The target is the PIN domain nuclease of a toxin-antitoxin system from Cupriavidus.

Target sequence: MKLLLDTHIALWAAKGSANLPSAAAALIGDASNEIYVSVISLWEIGVKASNGKLDVTATQASTVFDICGYRTLDINRFHIRTLDGLAMCPGHKDPFDRMLVAQALTEGMTLVTADAKMTAYRPTTRVV

Starting binder sequence, a nanobody numbered sequentially along its chain: EVQLVESGGGLVQAGGSLRLSCVASGIDISLYPIAWYRQPPGNERDWVATIYRERTEYADSVKGRFTVSRDNAKNTLYLQMNSLEPEDTATYYCWDFSESIWGQGTLVTVSS

Predicted structure:
């Protein structure tokens, strides 16, 4: 499968964090799966770092994602077109998460997330 | 508390070799991505190399000349630097991704 990791899953997996759910660890550790991290996640990391909410920069995170074997997914206008048709998730309006869903849908990927509100986008999302 | 302590820096002539060490405490470096960075005088810190489990990656400018390795029993990261050039002059730091901790750095000066 082609797996797109949300920002928290990507960071937890790369850190070896105990916060990473075992279901996500199993998916990421399966060599038959291709692991992607979006430039949208790198942007979110950069925003949070600039606000003091993360202690790593987007560039530092990118070098670590590379050594982990994660592929970078760029953004294009087809992803934005998919976003226009994407239904709003009740109680969840995070523009980063909505763009990640749109990218996963466009590219035929599964978005791996720990956010239970993302069940609204199944089967595109895999809530772990 | 995670601590990283670099050592092994010094003055060396171009074409020479040097081996840097980074001793870690409070973290098992065999389990996490650990990197070398360098800061040339008056410049920003530049990525040099990363090691994670059995994988290594290098910046293009050092590939083939530098080798990162570790000794898990000593919880120590190494950077073997060969064929040194004056452009390699910098303060070298090790960096731990999991806690985002930097060492204090060790100065390498390569004379022409």
């Amino acid at each position: 499968m082609k797996l797109l990791l949300d920002t928290h899953i990507a960071l937890w997996a790369a850190k070896g964090s105990a916060n990473l759910p075992s279901a996500a660890a199993a998916l990421i550790g399966d060599a038959s799966n291709e692991i992607y991290v979006s430039v949208i996640s790198l942007w979110e990391i950069g925003v949070k770092a600039s606000n003091g909410k993360l202690d790593v920069t987007a560039t530092q995170a990118s070098t670590v994602f590379d050594i982990c074997g994660y592929r970078t997914l760029d953004i294009n206008r087809f992803h934005i077109r998919t976003l226009d048709g994407l239904a709003m998730c009740p109680g969840h309006k995070d523009p980063f998460d909505r763009m990640l869903v749109a990218q996963a849908l466009t590219e035929g990927m599964t978005l791996v997330t720990a956010d239970a509100k993302m069940t609204a986008y199944r089967p595109t999302t895999r809530v772990v | 508390e995670v601590q990283l302590v670099e050592s092994g820096g010094g003055l060396v002539q171009a074409g020479g070799s040097l081996r840097l060490s980074c001793v870690a405490s409070g973290i098992d470096i065999s389990l996490y991505p650990i990197a070398w960075y360098r800061q040339p005088p008056g410049n920003e810190r530049d990525w040099v190399a990363t090691i994670y489990r059995e994988r290594t990656e290098y910046a293009d400018s050092v590939k083939g000349r530098f080798t990162v390795s570790r000794d898990n029993a000593k919880n120590t990261l190494y950077l073997q630097m060969n064929s040194l050039e004056p452009e390699d002059t910098a303060t070298y730091y090790c960096w731990d991704f999991s806690e985002s901790i930097w060492g204090q750095g060790t100065l390498v000066t390569v004379s022409s």

All structures and binding changes described here are computed predictions, and none has been confirmed by measurement.

## Mutant 1: Ser100

The binder with serine 100 changed to asparagine is expected to bind about as avidly as the current lead, which is the starting design. In the binder's CDR3 loop, Ser100 touches target Asp55 and hydrogen-bonds to its backbone. Asparagine loses that bond but also reaches target Val56, while binder Trp95 loses contact with Val56. These changes seem to cancel, and serine stays.

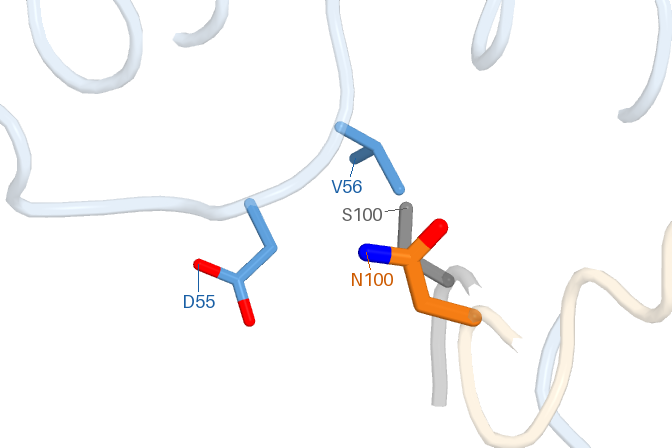
Serine 100 to asparagine, with the old side chain in gray, the new one in orange, and target Asp55 and Val56 in blue. Each close-up shows one of several predicted models, with close polar atoms joined by dashes; the text follows the consensus of the predictions, so the two can differ.

## Mutant 2: Phe97

The predicted effect of mutating phenylalanine 97 to leucine is that binding gets much weaker. This CDR3 ring lies against target Ala14, Lys15, Val56 and Val64, bridging residues far apart in sequence. Leucine is also hydrophobic, but the mutant cannot be placed reliably on the target, so hydrophobicity alone appears insufficient. The mutation is dropped.

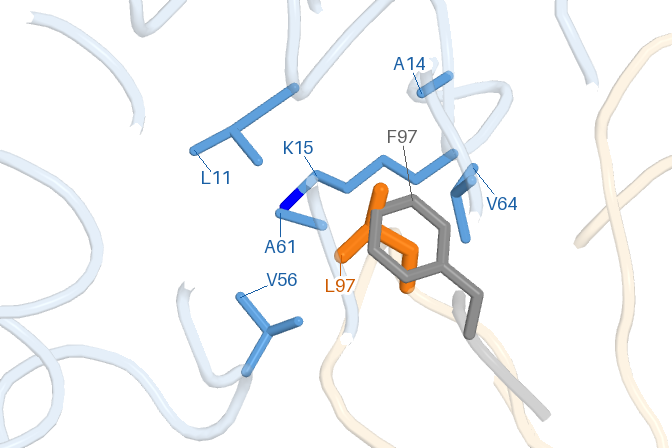
Phenylalanine 97 to leucine, near target Ala14, Lys15, Val56 and Val64.

## Mutant 3: Pro33

The modeled complex suggests that changing proline 33 to tyrosine loosens binding relative to the current lead. Pro33, in the binder's CDR1, rests on target Val64. Tyrosine touches both Val64 and Ile67, so the contacts alone do not explain the loss. Its large ring may fit awkwardly, and proline is retained.

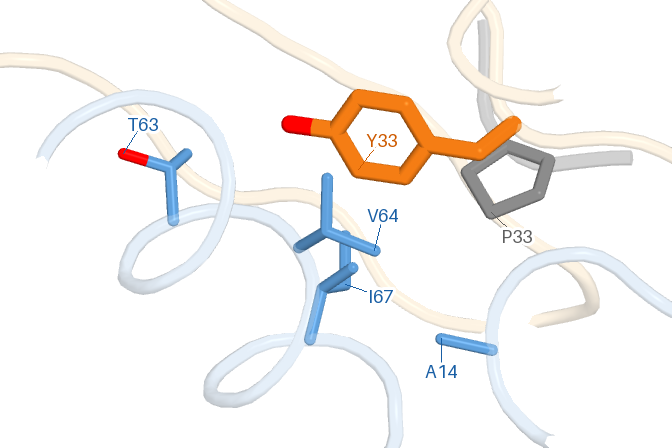
Proline 33 to tyrosine, beside target Val64 and Ile67.

## Mutant 4: Phe97

The affinity of the phenylalanine 97 to glycine mutant is estimated to be far lower than the current lead's. No dependable bound arrangement emerges. Glycine has no side chain to cover target Ala14, Lys15, Val56 and Val64, and it may also make CDR3 more flexible. Phenylalanine stays.

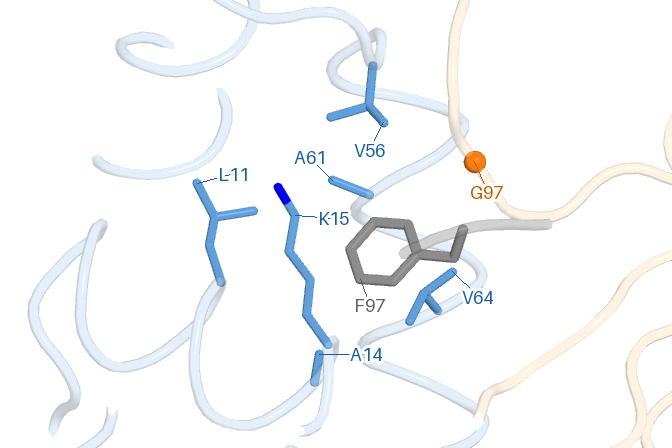
Phenylalanine 97 to glycine, overlaid on the earlier design's pose, with target Ala14, Lys15, Val56 and Val64.

## Mutant 5: Phe97

With phenylalanine 97 changed to methionine, the binder is expected to bind far less avidly than the current lead. Its position on the target becomes uncertain, leaving no new contacts to compare. In this version of the binder, a flexible chain apparently cannot replace the ring, and the mutation is set aside.

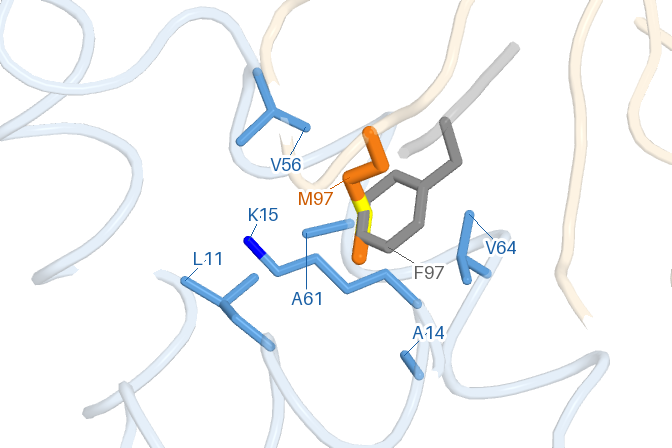
Phenylalanine 97 to methionine, among target Ala14, Lys15, Val56 and Val64.

## Mutant 6: Tyr52

Mutating tyrosine 52 to tryptophan is predicted to make binding neither much stronger nor much weaker. At this CDR2 position, either ring meets target Ile67 and Cys68. The larger one finds no new partner, and binder Arg55 loses its hydrogen bond to the Cys68 backbone. The current lead keeps tyrosine.

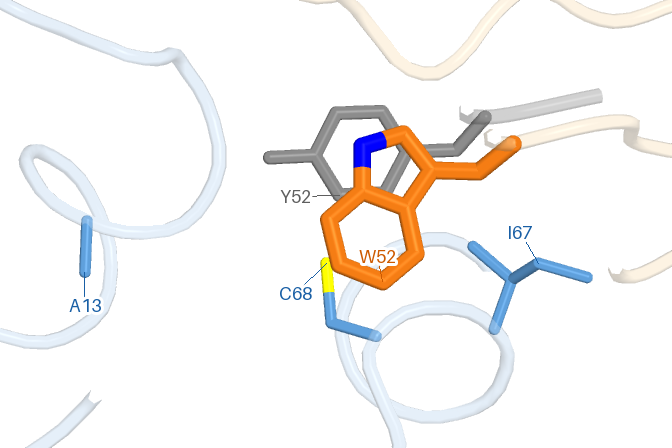
Tyrosine 52 to tryptophan, with target Ala13, Ile67 and Cys68.

## Mutant 7: Ser98

Modeling suggests that changing serine 98 to tryptophan greatly loosens binding. Ser98, in the binder's CDR3, only grazes target Lys15, yet the mutant yields no trustworthy complex. Perhaps the bulky ring disturbs the seating of its neighbor Phe97. Serine is retained.

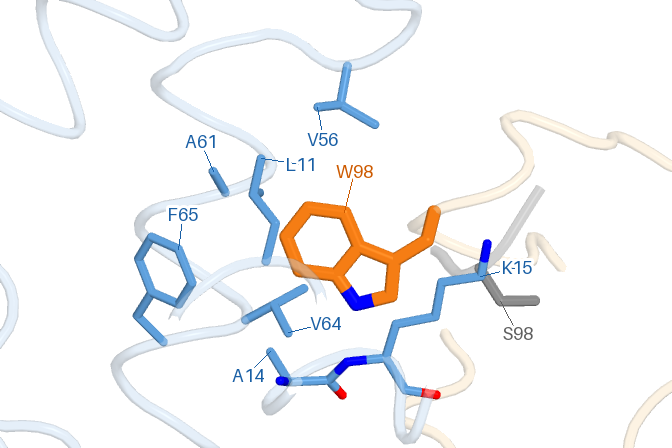
Serine 98 to tryptophan, with target residues including Ala14, Lys15 and Val64.

## Mutant 8: Glu57

The glutamate 57 to leucine mutant has a higher estimated affinity than the current lead. Glu57, in the binder's CDR2, leans on target Ile67. Leucine keeps that contact and adds target Asp66. A nonpolar side chain plausibly suits Ile67 better, and removing a negative charge may ease repulsion from Asp66. This mutant becomes the current lead.

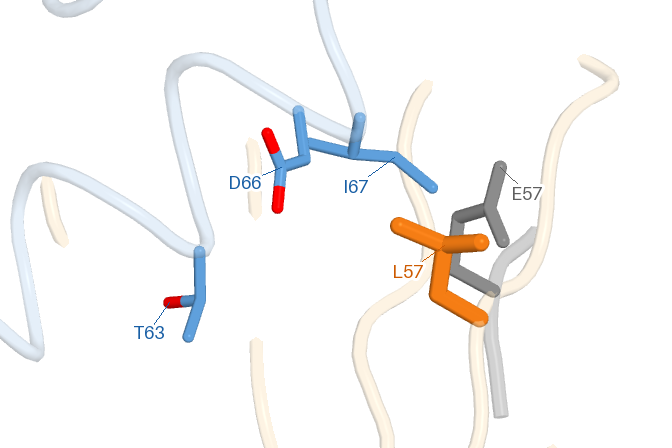
Glutamate 57 to leucine, beside target Thr63, Asp66 and Ile67.

## Mutant 9: Ser100

With Leu57 in place, the serine 100 to asparagine mutant is expected to bind about as avidly as the current lead. This time asparagine preserves the hydrogen bond to the backbone of target Asp55. It again gains target Val56 as binder Trp95 loses it, which looks like an even trade. Serine stays.

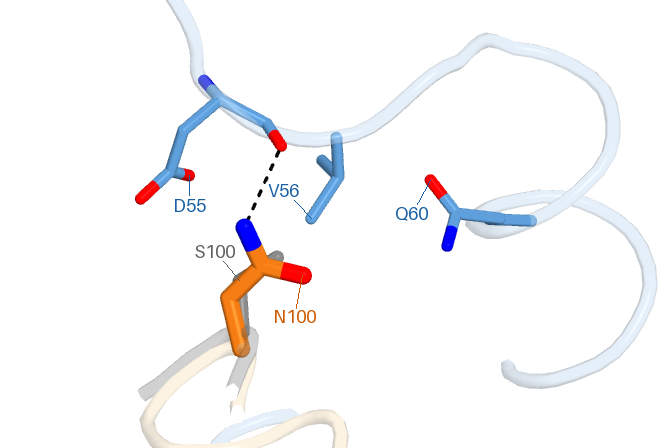
Serine 100 to asparagine, near target Asp55, Val56 and Gln60.

## Mutant 10: Phe97

The predicted effect of changing phenylalanine 97 to methionine is now that binding stays about the same. Like the ring, methionine reaches target Ala14, Lys15, Val56 and Val64, although binder Tyr32 loses target Lys15 and binder Trp95 loses target Val56. Only Leu57 separates this design from mutant 5, so it may steady the complex enough to tolerate methionine. A mutation's effect can thus depend on its background. The current lead keeps phenylalanine.

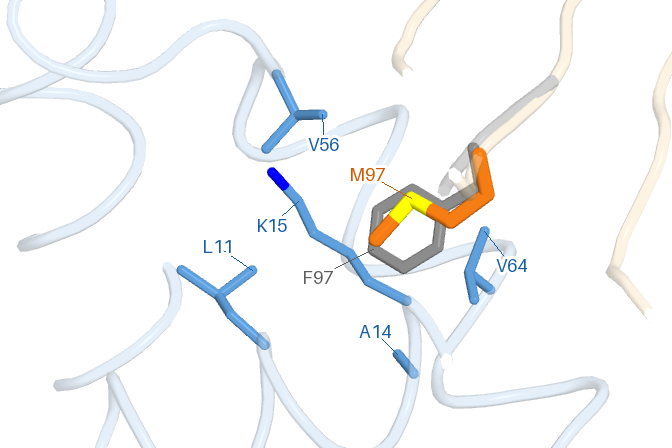
Phenylalanine 97 to methionine, with target Leu11, Ala14, Lys15, Val56 and Val64.

## Mutant 11: Leu57

Modeling suggests that mutating leucine 57 to phenylalanine sharply loosens binding. Leucine sits against target Asp66 and Ile67, whereas the mutant has no reliable placement. The rigid ring may be too large for this spot on the target helix. Leucine remains.

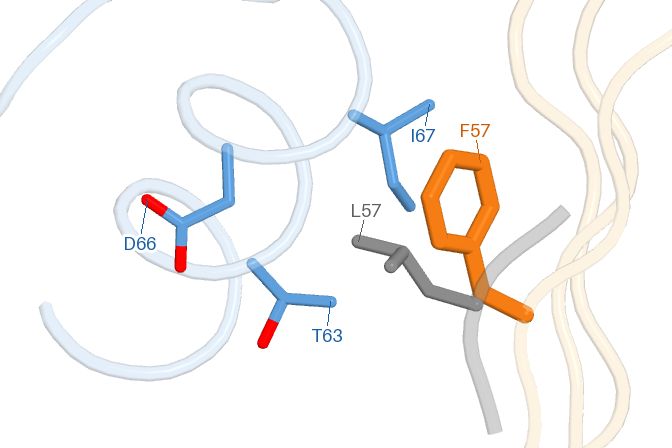
Leucine 57 to phenylalanine, near target Thr63, Asp66 and Ile67.

## Mutant 12: Ser100

The serine 100 to phenylalanine mutant's affinity is estimated to be close to the current lead's. The ring still touches target Asp55 and adds Lys15 and Val56, but the hydrogen bond to the Asp55 backbone disappears. Wider packing may simply offset the lost bond, and the mutation is not kept.

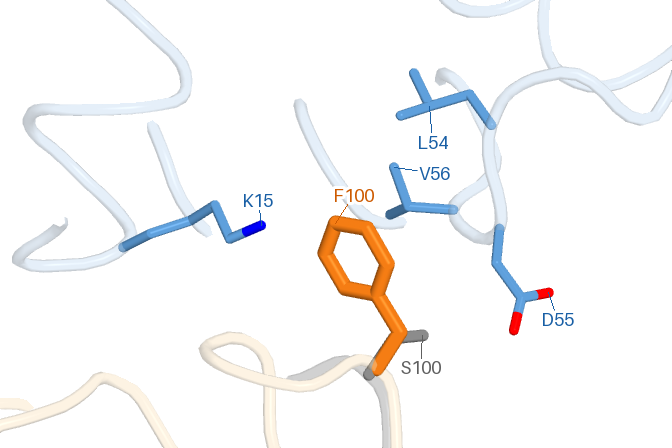
Serine 100 to phenylalanine, beside target Lys15, Asp55 and Val56.

## Mutant 13: Pro33

The binder with proline 33 changed to glycine is expected to bind less avidly than the current lead, in which Pro33 touches target Val64 and Ile67. Glycine makes no lasting contact with the target, probably leaving this nonpolar patch less well covered. Proline stays.

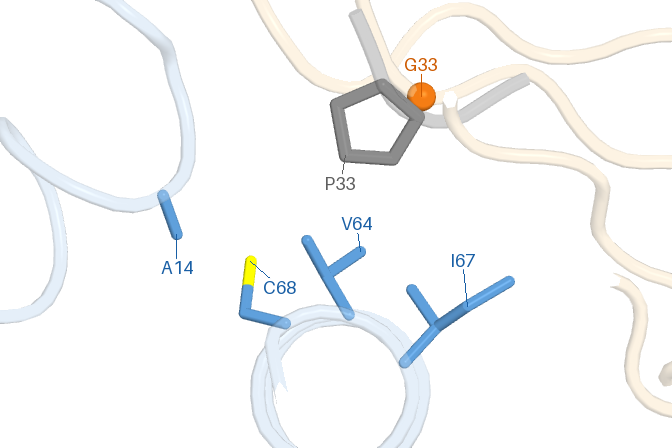
Proline 33 to glycine, with target Ala14, Val64, Ile67 and Cys68.

## Mutant 14: Leu31

Changing leucine 31 to isoleucine is predicted to leave binding much as it is. Neither side chain at this CDR1 position holds a contact with the target. Elsewhere, binder Ser98 gains a hydrogen bond to the backbone of target Lys15, and binder Pro33 loses target Ile67. These indirect shifts appear to balance, and leucine is retained.

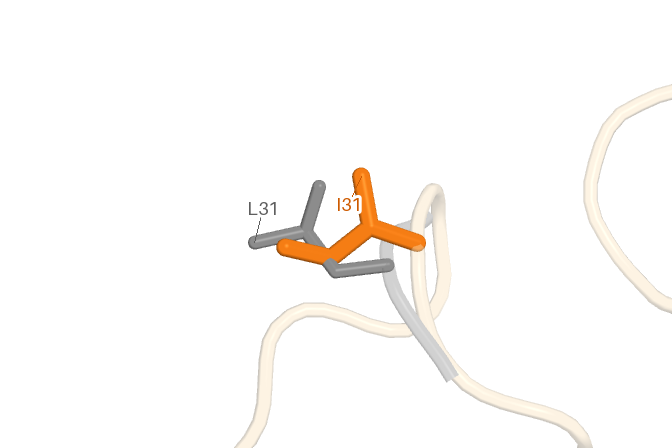
Leucine 31 to isoleucine, with no target residue close enough to draw.

## Mutant 15: Leu57

The modeled complex suggests that changing leucine 57 to valine loosens binding. Valine keeps target Ile67 but misses Asp66, and binder Pro33 also loses Ile67. Both side chains are nonpolar, so leucine's longer reach seems to matter. The current lead is unchanged.

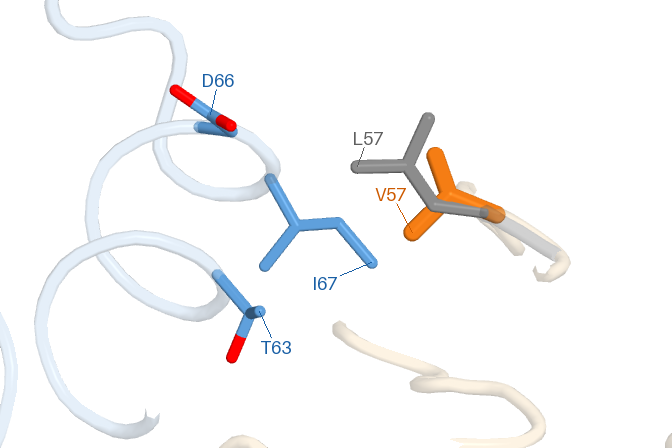
Leucine 57 to valine, beside target Thr63, Asp66 and Ile67.

## Mutant 16: Pro33

The proline 33 to isoleucine mutant's affinity is estimated to be higher than the current lead's. Both residues meet target Val64 and Ile67, and binder Tyr32 loses target Lys15, so the contacts do not account for the gain. Isoleucine may fit this nonpolar patch more snugly, supplying the surface glycine lacks without tyrosine's bulk. This mutant becomes the current lead.

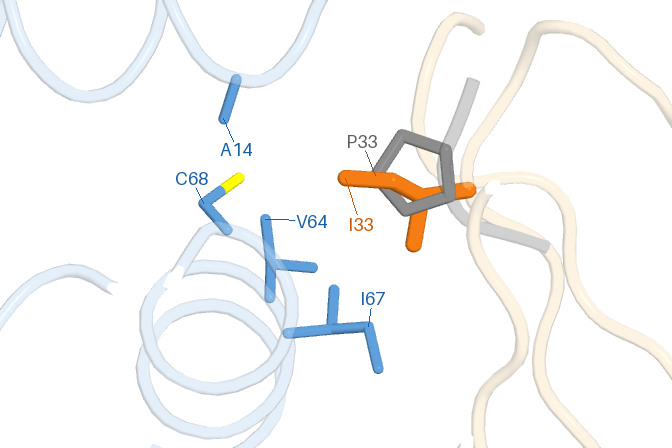
Proline 33 to isoleucine, with target Ala14, Val64, Ile67 and Cys68.

## Mutant 17: Tyr52

The binder with tyrosine 52 changed to phenylalanine is expected to bind about as avidly as the current lead. Either ring rests on target Ile67, which suggests that the hydroxyl contributes little. Tyrosine stays.

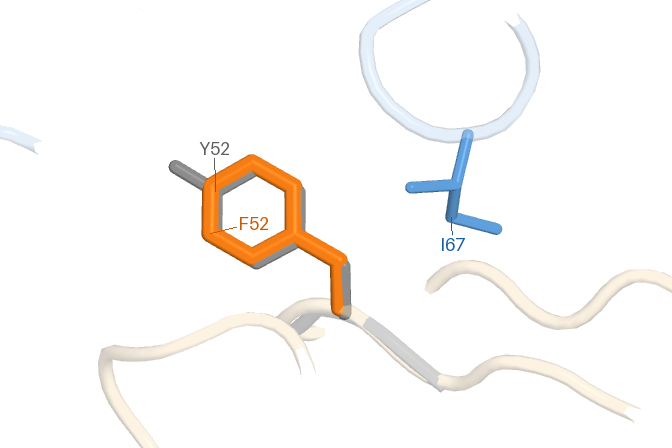
Tyrosine 52 to phenylalanine, next to target Ile67.

## The final design

The best design overall combines glutamate 57 to leucine with proline 33 to isoleucine. It is predicted to bind far better than the starting nanobody, and its interface is modeled with confidence.

Final binder sequence: EVQLVESGGGLVQAGGSLRLSCVASGIDISLYIIAWYRQPPGNERDWVATIYRERTLYADSVKGRFTVSRDNAKNTLYLQMNSLEPEDTATYYCWDFSESIWGQGTLVTVSS

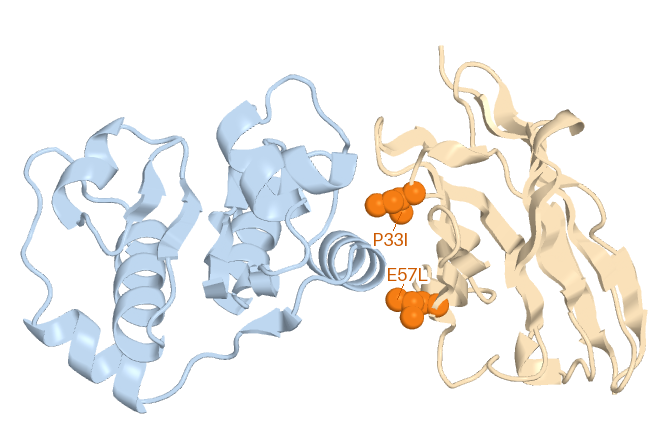
The whole final complex, with the target in pale blue, the binder in pale orange, and the changed side chains Ile33 and Leu57 as orange spheres.

## What this target wants

The predictions favor medium-sized aliphatic side chains against the target helix bearing Val64, Asp66 and Ile67: isoleucine at binder position 33 and leucine at 57. Binder Thr50, Tyr52 and Arg55 also gather around Ile67, with Arg55 hydrogen-bonding to the target backbone at Ile67 and Cys68. Position 52 accepts each aromatic residue tried. Binder Trp47 covers target Thr63, and binder Trp95 covers target Val56, Gln60 and Val64, although these tryptophans, like Thr50 and Arg55, are untested by mutation.

In the binder's CDR3, phenylalanine is the safest predicted choice at 97 for spanning target Ala14, Lys15, Val56 and Val64, and methionine matches it only with Leu57 present. At position 100, beside target Asp55, serine does about as well as asparagine or phenylalanine.

In the backgrounds tried, the predictions disfavor glycine or tyrosine at binder position 33, glutamate, valine or phenylalanine at 57, leucine or glycine at 97, and tryptophan at 98. They appear to favor a close nonpolar fit over added bulk or extra contacts alone.